# An antibody Fv against a bacterial cupin domain

The starting design is an antibody Fv modelled against an (S)-ureidoglycine aminohydrolase cupin domain-containing protein from Pseudomonadota. Nothing here rests on measurement: every structure and every effect is predicted.

Target sequence: MKTVIAFANSTAEPSTYRPAPERILAGDPVQTATLHFTSADGRFSAGTWAAERGTWRVVFTESEFCHLLEGVIVVTDEAGTRTTFRAGDAFVSPAGFTGTWEIVEPARKLFAFYEVPSAPDHP

Starting design: VH: EVQLVQSGAEVKKPGSSVKVSCKASGYTLGDYFLSWVRQAPGQGLEWMGVILAKHGLLNYAQKFQGRVTITADESTSTAYMELSSLRSEDTAVYYCARGRGFKRYYLAFWGQGTLVTVSS VL: NFMLTQPHSVSESPGKTVTISCTRSSGTGFLALVQWYQQRPGSAPTTVIYENDKRPSGVPDRFSGSIDSSSNSASLTISGLKTEDEADYYCQSDDRITQTLVFGGGTKLTVL

Folding the sequences together gives this model.
Amino acid sequence: MKTVIAFANSTAEPSTYRPAPERILAGDPVQTATLHFTSADGRFSAGTWAAERGTWRVVFTESEFCHLLEGVIVVTDEAGTRTTFRAGDAFVSPAGFTGTWEIVEPARKLFAFYEVPSAPDHP
Amino acid sequence: EVQLVQSGAEVKKPGSSVKVSCKASGYTLGDYFLSWVRQAPGQGLEWMGVILAKHGLLNYAQKFQGRVTITADESTSTAYMELSSLRSEDTAVYYCARGRGFKRYYLAFWGQGTLVTVSS
Amino acid sequence: NFMLTQPHSVSESPGKTVTISCTRSSGTGFLALVQWYQQRPGSAPTTVIYENDKRPSGVPDRFSGSIDSSSNSASLTISGLKTEDEADYYCQSDDRITQTLVFGGGTKLTVL
């Protein structure tokens, strides 16, 4: 029997972590993430995330939807284009995105991500 | 074809460092995740860390943080893993392994392995 | 991080079927996107299953993989066992939050 999963009622435990020190450009961006749902095949996950001030390099191998609940995040792509997101904003980091994330004000977001299947003929 | 060819076996004293090389052919080294995995004699596989050189991404297993350095040289198409402050329990075969496509979690191509012996 | 537990060894006769289990330790999260590697003595590992149940080109269809979210486990099944299947088998998954890779302890398969 399948039912909906309300995040408010979830008993999933948070994980606290930092980006690898080699990826940190500024600050101490301590992160907390809770995966409230993961699909049976592991490709789709949804949850909540928070981070303290800091800047680090990111590489996304999965597509990630983000809805910012609190704080200010600046995302910079490889061309140097900066995009600022604030509470209430939503965005997608598509699979393959590389750049930096800067947490200007401590942030909290809802997220979901999808891991694209490997192409069988791509080495 | 994708090939990873590693440097030869080494014998090291405790407290020293070792630097193992992994020469890539058949692809552009920095475009793909390249992991290092070790295996002590009679033991299982243990992930050490990963590099995605084009994008400056490094991630090390916590156990090796502070002792391991993974680098890449695009001009020679060669990646390196350096492990410092060697102990006898660091005796192992060290492998480099590449993901398929732009995937971090699937080690599709493996080097032949490099035996590092640390003897006191 | 989490741990992946495999039986230390399994054995079965040629022509029969064996199943090797891989269970994620208690805690948060579900085991998914599982790889299985085969390693013969003196050789580097090679992939027999990726992304839970997919076979790389060249791996015979008698190798199959599955996951079971209710038991937080994965299985490698080898039917029609051949003596060449005698090897060590490792399951592997990743911690999606920390982007680290986790291997099971390995299972020695003996084909008698």
């Amino acid at each position: 029997m399948k039912t909906v999963i309300a995040f408010a009622n979830s008993t999933a435990e948070p994980s606290t972590y930092r980006p690898a020190p080699e990826r940190i450009l500024a600050g101490d961006p301590v992160q907390t993430a809770t995966l409230h749902f993961t699909s049976a095949d592991g490709r789709f996950s949804a949850g909540t995330w928070a981070a303290e001030r800091g800047t680090w390099r990111v590489v996304f191998t999965e597509s990630e939807f983000c809805h910012l609940l609190e704080g200010v995040i600046v995302v910079t792509d490889e061309a140097g284009t900066r995009t600022t997101f604030r509470a209430g904003d939503a965005f997608v980091s598509p699979a393959g995105f590389t750049g930096t994330w800067e947490i200007v004000e401590p942030a909290r977001k809802l997220f979901a991500f999808y891991e694209v299947p490997s192409a069988p003929d791509h080495p | 074809e994708v090939q990873l060819v590693q440097s030869g076996a080494e014998v090291k004293k405790p407290g020293s460092s070792v630097k193992v090389s992994c020469k890539a052919s058949g692809y552009t080294l920095g475009d793909y995740f390249l992991s290092w995995v070790r295996q002590a004699p009679g033991q299982g596989l243990e992930w050490m860390g990963v590099i995605l050189a084009k994008h400056g991404l490094l991630n090390y297993a916590q156990k090796f943080q502070g002792r391991v350095t993974i680098t890449a040289d695009e001009s020679t198409s060669t990646a390196y893993m350096e492990l410092s402050s060697l102990r006898s329990e660091d005796t192992a075969v060290y492998y480099c392994a590449r993901g398929r496509g732009f995937k971090r979690y699937y080690l599709a191509f493996w080097g032949q392995g490099t035996l590092v012996t640390v003897s006191s | 991080n989490f741990m992946l537990t495999q039986p230390h060894s399994v054995s079965e006769s040629p022509g029969k079927t064996v199943t090797i289990s891989c269970t994620r330790s208690s805690g948060t999260g579900f085991l998914a996107l599982v790889q299985w590697y085969q390693q013969r003595p003196g050789s580097a590992p090679t992939t027999v299953i990726y992304e839970n149940d997919k076979r790389p080109s060249g791996v015979p269809d008698r190798f199959s993989g599955s996951i079971d979210s209710s038991s937080n486990s994965a299985s490698l099944t080898i039917s029609g066992l051949k003596t060449e299947d005698e090897a060590d088998y490792y399951c592997q998954s990743d911690d999606r939050i920390t982007q680290t890779l986790v291997f099971g302890g390995g299972t020695k398969l003996t084909v008698l």

Residues are numbered sequentially along each chain, without an antibody numbering scheme. CDR-H2 and the framework after it lie across target A20 to E22, R57 and V59. CDR-H3 reaches from target V59 and T61 to the target's C-terminal tail, E115 to P123. The light chain meets target Y17, the loop from D41 to R43, the acidic pair E62 and E115, and part of the tail.

Each mutant is made from the best design so far, called the template, and compared with it.

## The acidic pair and the edge of CDR-H2

The first substitution is K to V at heavy-chain position 103, where lysine forms a salt bridge with target E115 and a hydrogen bond to the V116 backbone. Predicted affinity is about the same, and the template keeps lysine. Valine rests against target S118, while heavy-chain Y32 and R98 pick up target D121. These new tail contacts may offset the lost ones.

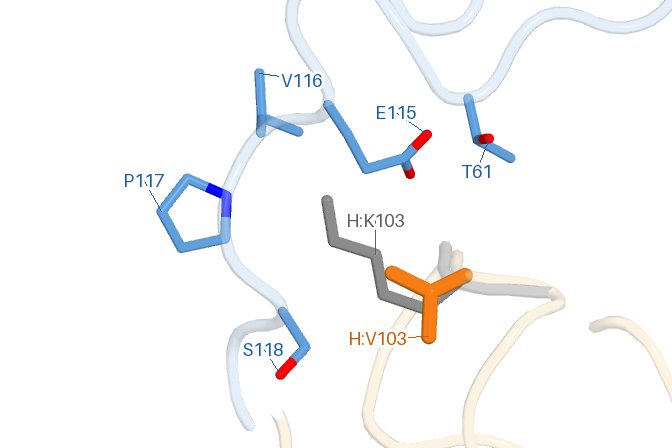
K to V at heavy-chain position 103 near target E115, V116 and S118, with the old side chain gray, the new one orange and target residues blue. Throughout, dashed lines are the polar contacts of just the one model drawn; the text follows the consensus of the predictions, so the two can differ.

Light-chain R96 pairs with target E62 and E115, lies against F113 and hydrogen-bonds to the G42 backbone. With R to S at position 96, the mutant is predicted to bind far worse, so arginine stays. No reliable placement emerges for this mutant. Serine is short and uncharged, and presumably cannot span the acidic pair as arginine does.

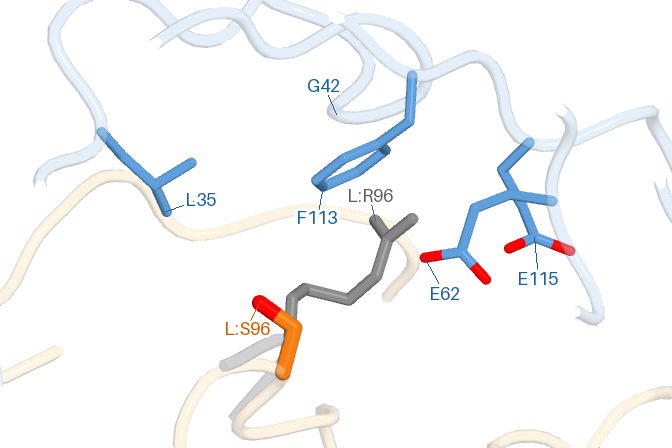
R to S at light-chain position 96, overlaid on the template's pose, with target G42, E62, F113 and E115.

G to L at heavy-chain position 56 adds a side chain to a residue that meets target R57 through a backbone hydrogen bond. This is predicted to improve binding, and the mutant becomes the template. Leucine lies against R57, probably using the nonpolar stretch of that side chain. This seems to outweigh the hydrogen bonds lost from heavy-chain H55 to target E78 and T98, and from heavy-chain Q65 to target E22.

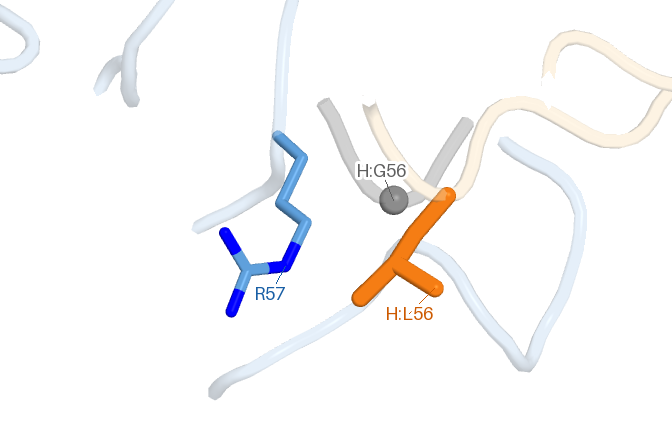
G to L at heavy-chain position 56, beside target R57.

## Around target G42 and V59

Light-chain A32 sits against target G42. Changing A to K at position 32 is predicted to weaken binding greatly, and alanine is retained. Lysine still touches G42, but light-chain R96 loses its salt bridge to target E115, and light-chain L33 and I97 lose packing. A long side chain may push this region apart, with its positive charge perhaps adding to the disturbance.

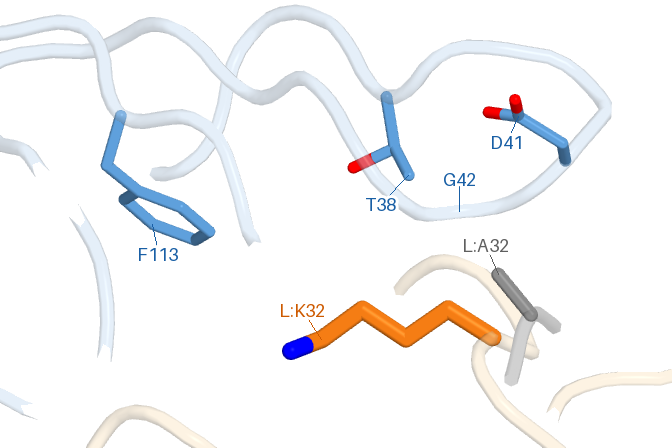
A to K at light-chain position 32, with target T38, D41, G42 and F113.

L to Y at heavy-chain position 57 replaces a leucine that rests on target V59. Predicted binding is essentially unchanged, as is the template. Tyrosine keeps V59 and reaches target R23, and heavy-chain H55 regains its hydrogen bonds. The site appears to have room for a ring without needing one.

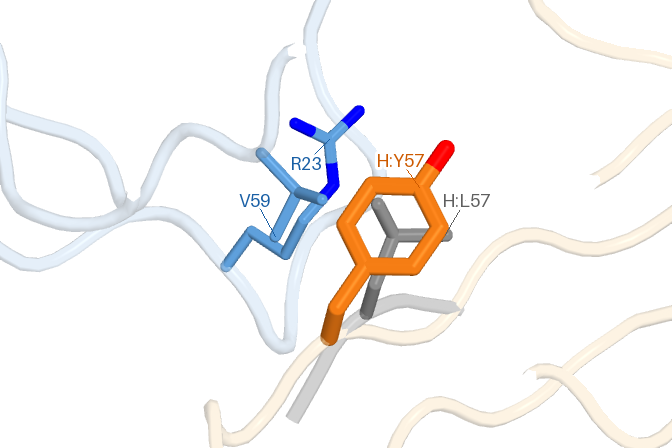
L to Y at heavy-chain position 57, with target R23 and V59.

A to E at light-chain position 32 puts an acid in place of the alanine facing target G42. Predicted affinity is lower, and the substitution is dropped. Glutamate only grazes target L35, T38, G42 and S45. Since either charge does worse than alanine, size is the likelier shared problem.

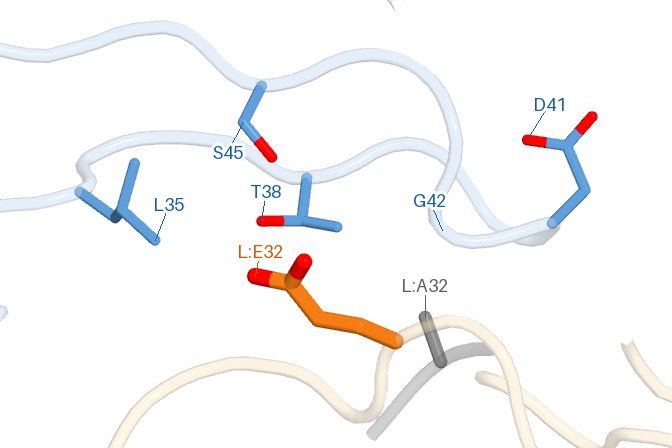
A to E at light-chain position 32, among target L35, T38, G42 and S45.

Heavy-chain F102 covers target V59 and T61. The substitution F to W at position 102 is predicted to be harmless but brings no gain, so it is not carried forward. Tryptophan holds the same contacts and extends to target G96 and T98. Phenylalanine probably already covers the useful part of this surface.

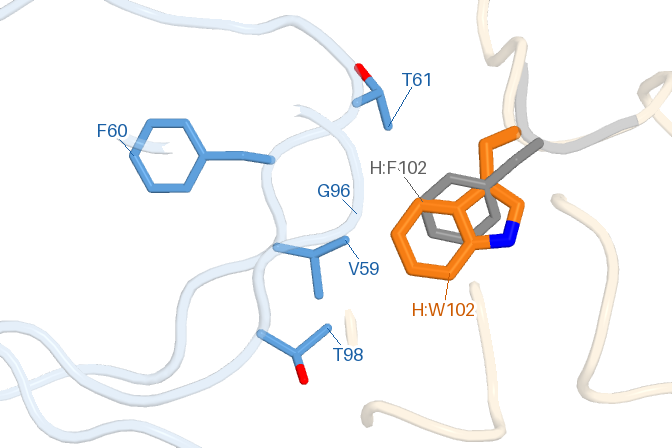
F to W at heavy-chain position 102, with target V59, T61, G96 and T98.

## The target's C-terminal tail

Y to R at light-chain position 50 alters a framework residue that just brushes target S118. The mutant is predicted to bind worse and is set aside. The new arginine and heavy-chain R100 form salt bridges with target D121, but heavy-chain R98, R100 and G101 lose hydrogen bonds to the backbone of target H122 and P123. The added charge may draw the tail out of a better arrangement.

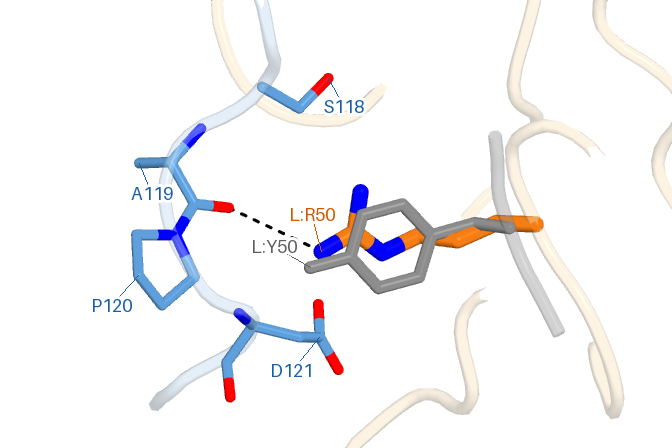
Y to R at light-chain position 50, alongside target S118 to D121.

Heavy-chain Y105 leans on target E115. With Y to R at position 105, predicted affinity holds level, and tyrosine stays. Arginine makes a salt bridge with E115, while target E62 trades light-chain R96 for heavy-chain K103 and hydrogen bonds to target P123 disappear. Another positive charge seems mainly to reshuffle partners around acids that are already paired.

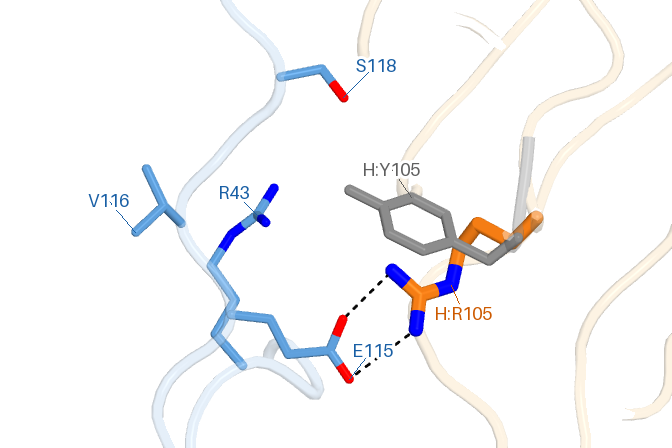
Y to R at heavy-chain position 105, with target R43, E115, V116 and S118.

## The short helix at target P21 to R23

L to P at heavy-chain position 58 replaces a leucine in contact with target E22. It is predicted to strengthen binding and joins heavy-chain L56 in the template. Proline fits against target E22 and R23, and heavy-chain Y60 gains a hydrogen bond to E22. Target R57 now meets heavy-chain H55 and L57 instead of L56. Proline restricts the backbone and may hold CDR-H2 in a shape that suits the helix.

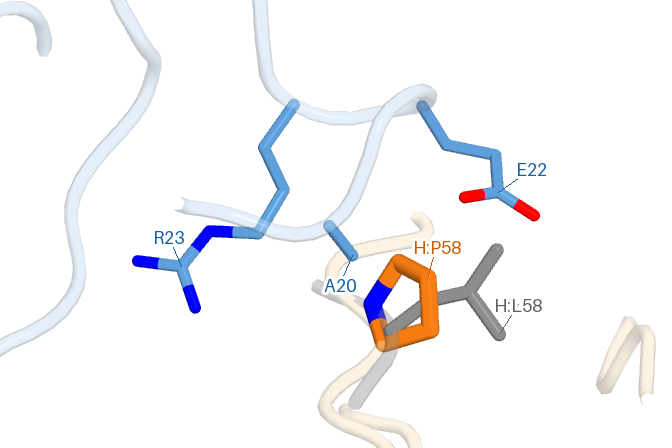
L to P at heavy-chain position 58, with target A20, E22 and R23.

P to T at heavy-chain position 58 then exchanges that ring, set against target E22 and R23, for a small polar side chain. This is predicted to impair binding, so proline remains. Threonine hydrogen-bonds to E22, but heavy-chain Y60 loses its hold on target A20 and E22. The shape of this segment seems to matter more than a direct polar contact.

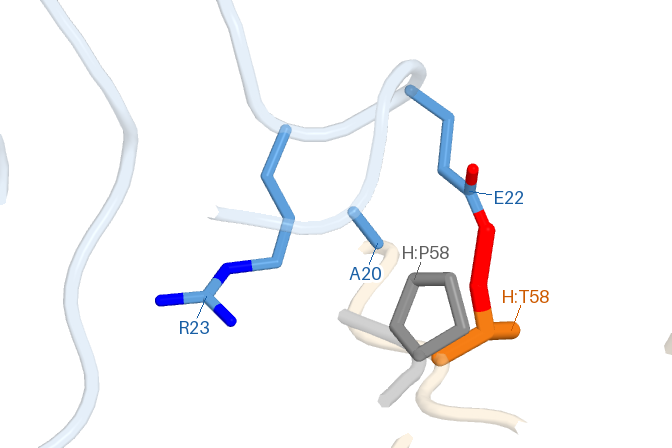
P to T at heavy-chain position 58, with target A20, E22 and R23.

## CDR-H3 and the rim of CDR-L1

In the current template, heavy-chain R100 hydrogen-bonds to the backbone of target A119 and P120 and lies along P120 and D121. Substituting R to M at position 100 is predicted to be neutral, and the template is unchanged. Methionine keeps only the D121 contact, which suggests that these hydrogen bonds to a probably flexible tail contribute little.

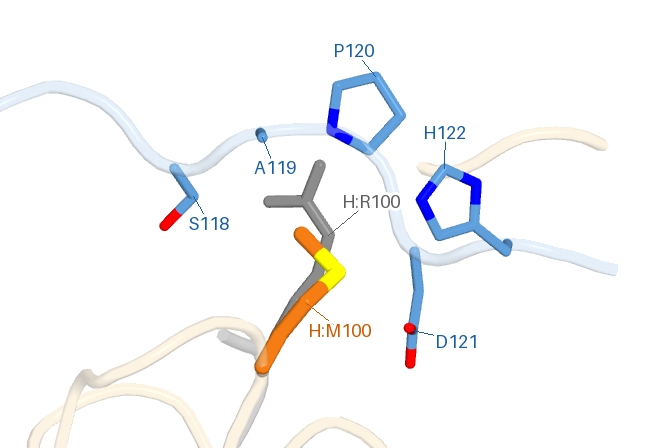
R to M at heavy-chain position 100, alongside target S118 to H122.

F to G at light-chain position 30 removes a ring that touches target F37 and T38. The mutant is predicted to bind about as well as the template and does not replace it. Glycine hardly reaches T38, but contacts appear elsewhere, including a salt bridge from heavy-chain R104 to target E62. Either these compensate or the ring adds little.

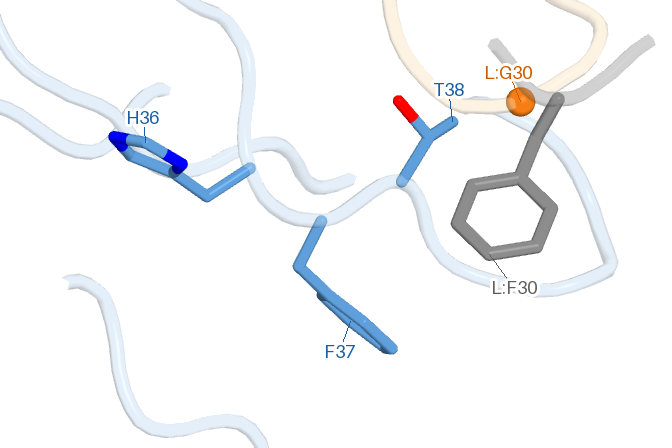
F to G at light-chain position 30, with target H36, F37 and T38.

K to F at heavy-chain position 103 takes away the lysine that engages target E115 and the V116 backbone. The substitution is predicted to be harmful and is not kept. Phenylalanine lies against target E115 and S118. Valine also gives up the salt bridge without penalty, though in an earlier template, so the cost may come from placing a bulky ring beside the acid.

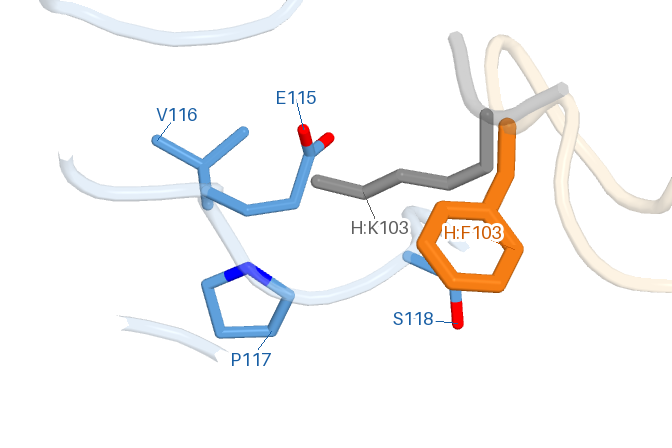
K to F at heavy-chain position 103, alongside target E115 to S118.

## Side chains facing target V59, G42 and H122

Heavy-chain L52 rests on target V59. With L to Y at position 52, predicted affinity is higher, and this mutant becomes the template. Tyrosine touches the same valine and nothing changes elsewhere, so the contacts do not explain the gain. A broader ring may simply cover the valine more fully.

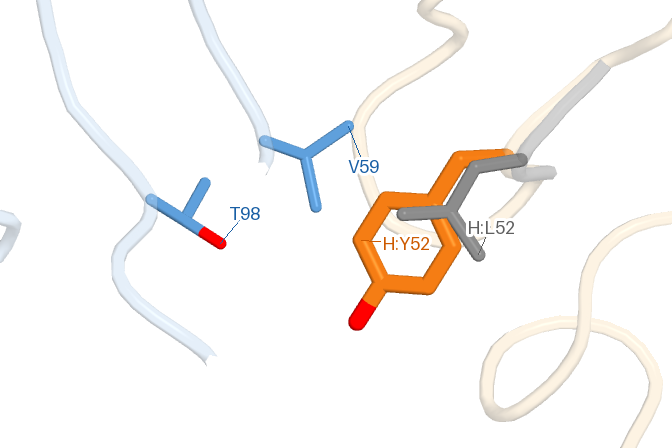
L to Y at heavy-chain position 52, with target V59 and T98.

A to Y at light-chain position 32 replaces an alanine that now only skims target S39 to G42. The mutant is predicted to bind worse, leaving alanine in place. Tyrosine presses on target T38 and G42, and heavy-chain R104 loses its hydrogen bond to the target V59 backbone. Basic, acidic and aromatic replacements all fall behind alanine, which points to limited room.

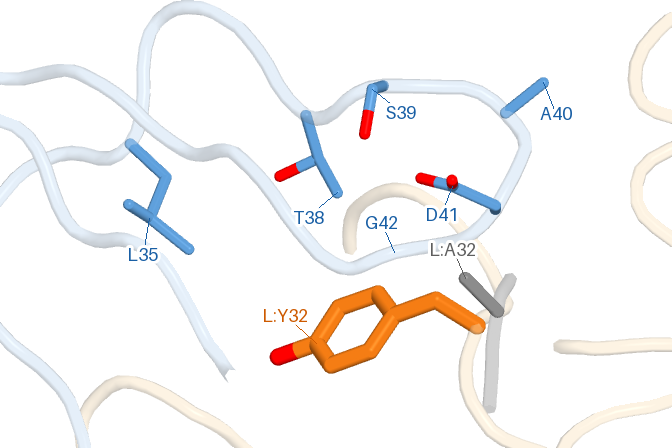
A to Y at light-chain position 32, with target L35 and T38 to G42.

G to Y at heavy-chain position 101 adds a ring where glycine lightly touches target H122 and P123. Predicted affinity shows no clear change, and glycine stays. Tyrosine makes only glancing contact with H122, so its bulk probably lies mostly outside the interface.

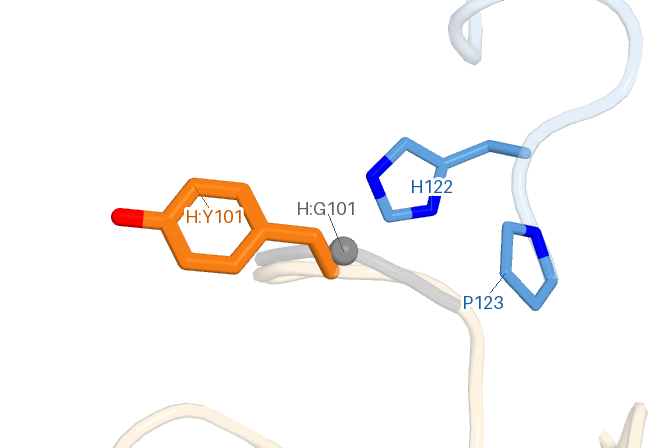
G to Y at heavy-chain position 101, with target H122 and P123.

## The whole interface

The best design of the series carries three heavy-chain substitutions, all in CDR-H2: L to Y at position 52, G to L at position 56 and L to P at position 58. It is predicted to bind far better than the starting design, and its interface is modelled with confidence.

Final design: VH: EVQLVQSGAEVKKPGSSVKVSCKASGYTLGDYFLSWVRQAPGQGLEWMGVIYAKHLLPNYAQKFQGRVTITADESTSTAYMELSSLRSEDTAVYYCARGRGFKRYYLAFWGQGTLVTVSS VL: NFMLTQPHSVSESPGKTVTISCTRSSGTGFLALVQWYQQRPGSAPTTVIYENDKRPSGVPDRFSGSIDSSSNSASLTISGLKTEDEADYYCQSDDRITQTLVFGGGTKLTVL

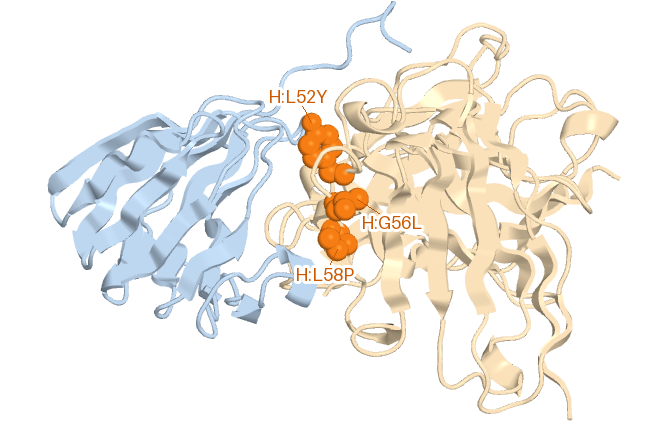
The final complex, with the target pale blue, the binder pale orange and the side chains that differ from the start as orange spheres.

Against this target, the predictions favor a closely fitted CDR-H2. That means tyrosine at heavy-chain position 52 over target V59, and proline at position 58 against target E22 and R23, with heavy-chain Y60 alongside. Leucine is preferred to glycine at heavy-chain position 56, although its contact with target R57 does not persist in the final model. Heavy-chain positions 57 and 102 complete the cover over V59 with hydrophobic or aromatic side chains, and enlarging them brings no predicted gain.

On the light chain, the predictions favor arginine at position 96, reaching target E62 and E115, and a side chain as small as alanine at position 32 beside the target's G42 loop. Light-chain position 30 and heavy-chain positions 100, 101 and 105 tolerate the substitutions tried. The changes to avoid are shortening light-chain R96 to serine, enlarging light-chain A32, and placing phenylalanine at heavy-chain position 103, threonine at heavy-chain position 58 or arginine at light-chain position 50. In those last two cases a new polar contact comes with the loss of neighbouring ones, and predicted affinity is lower.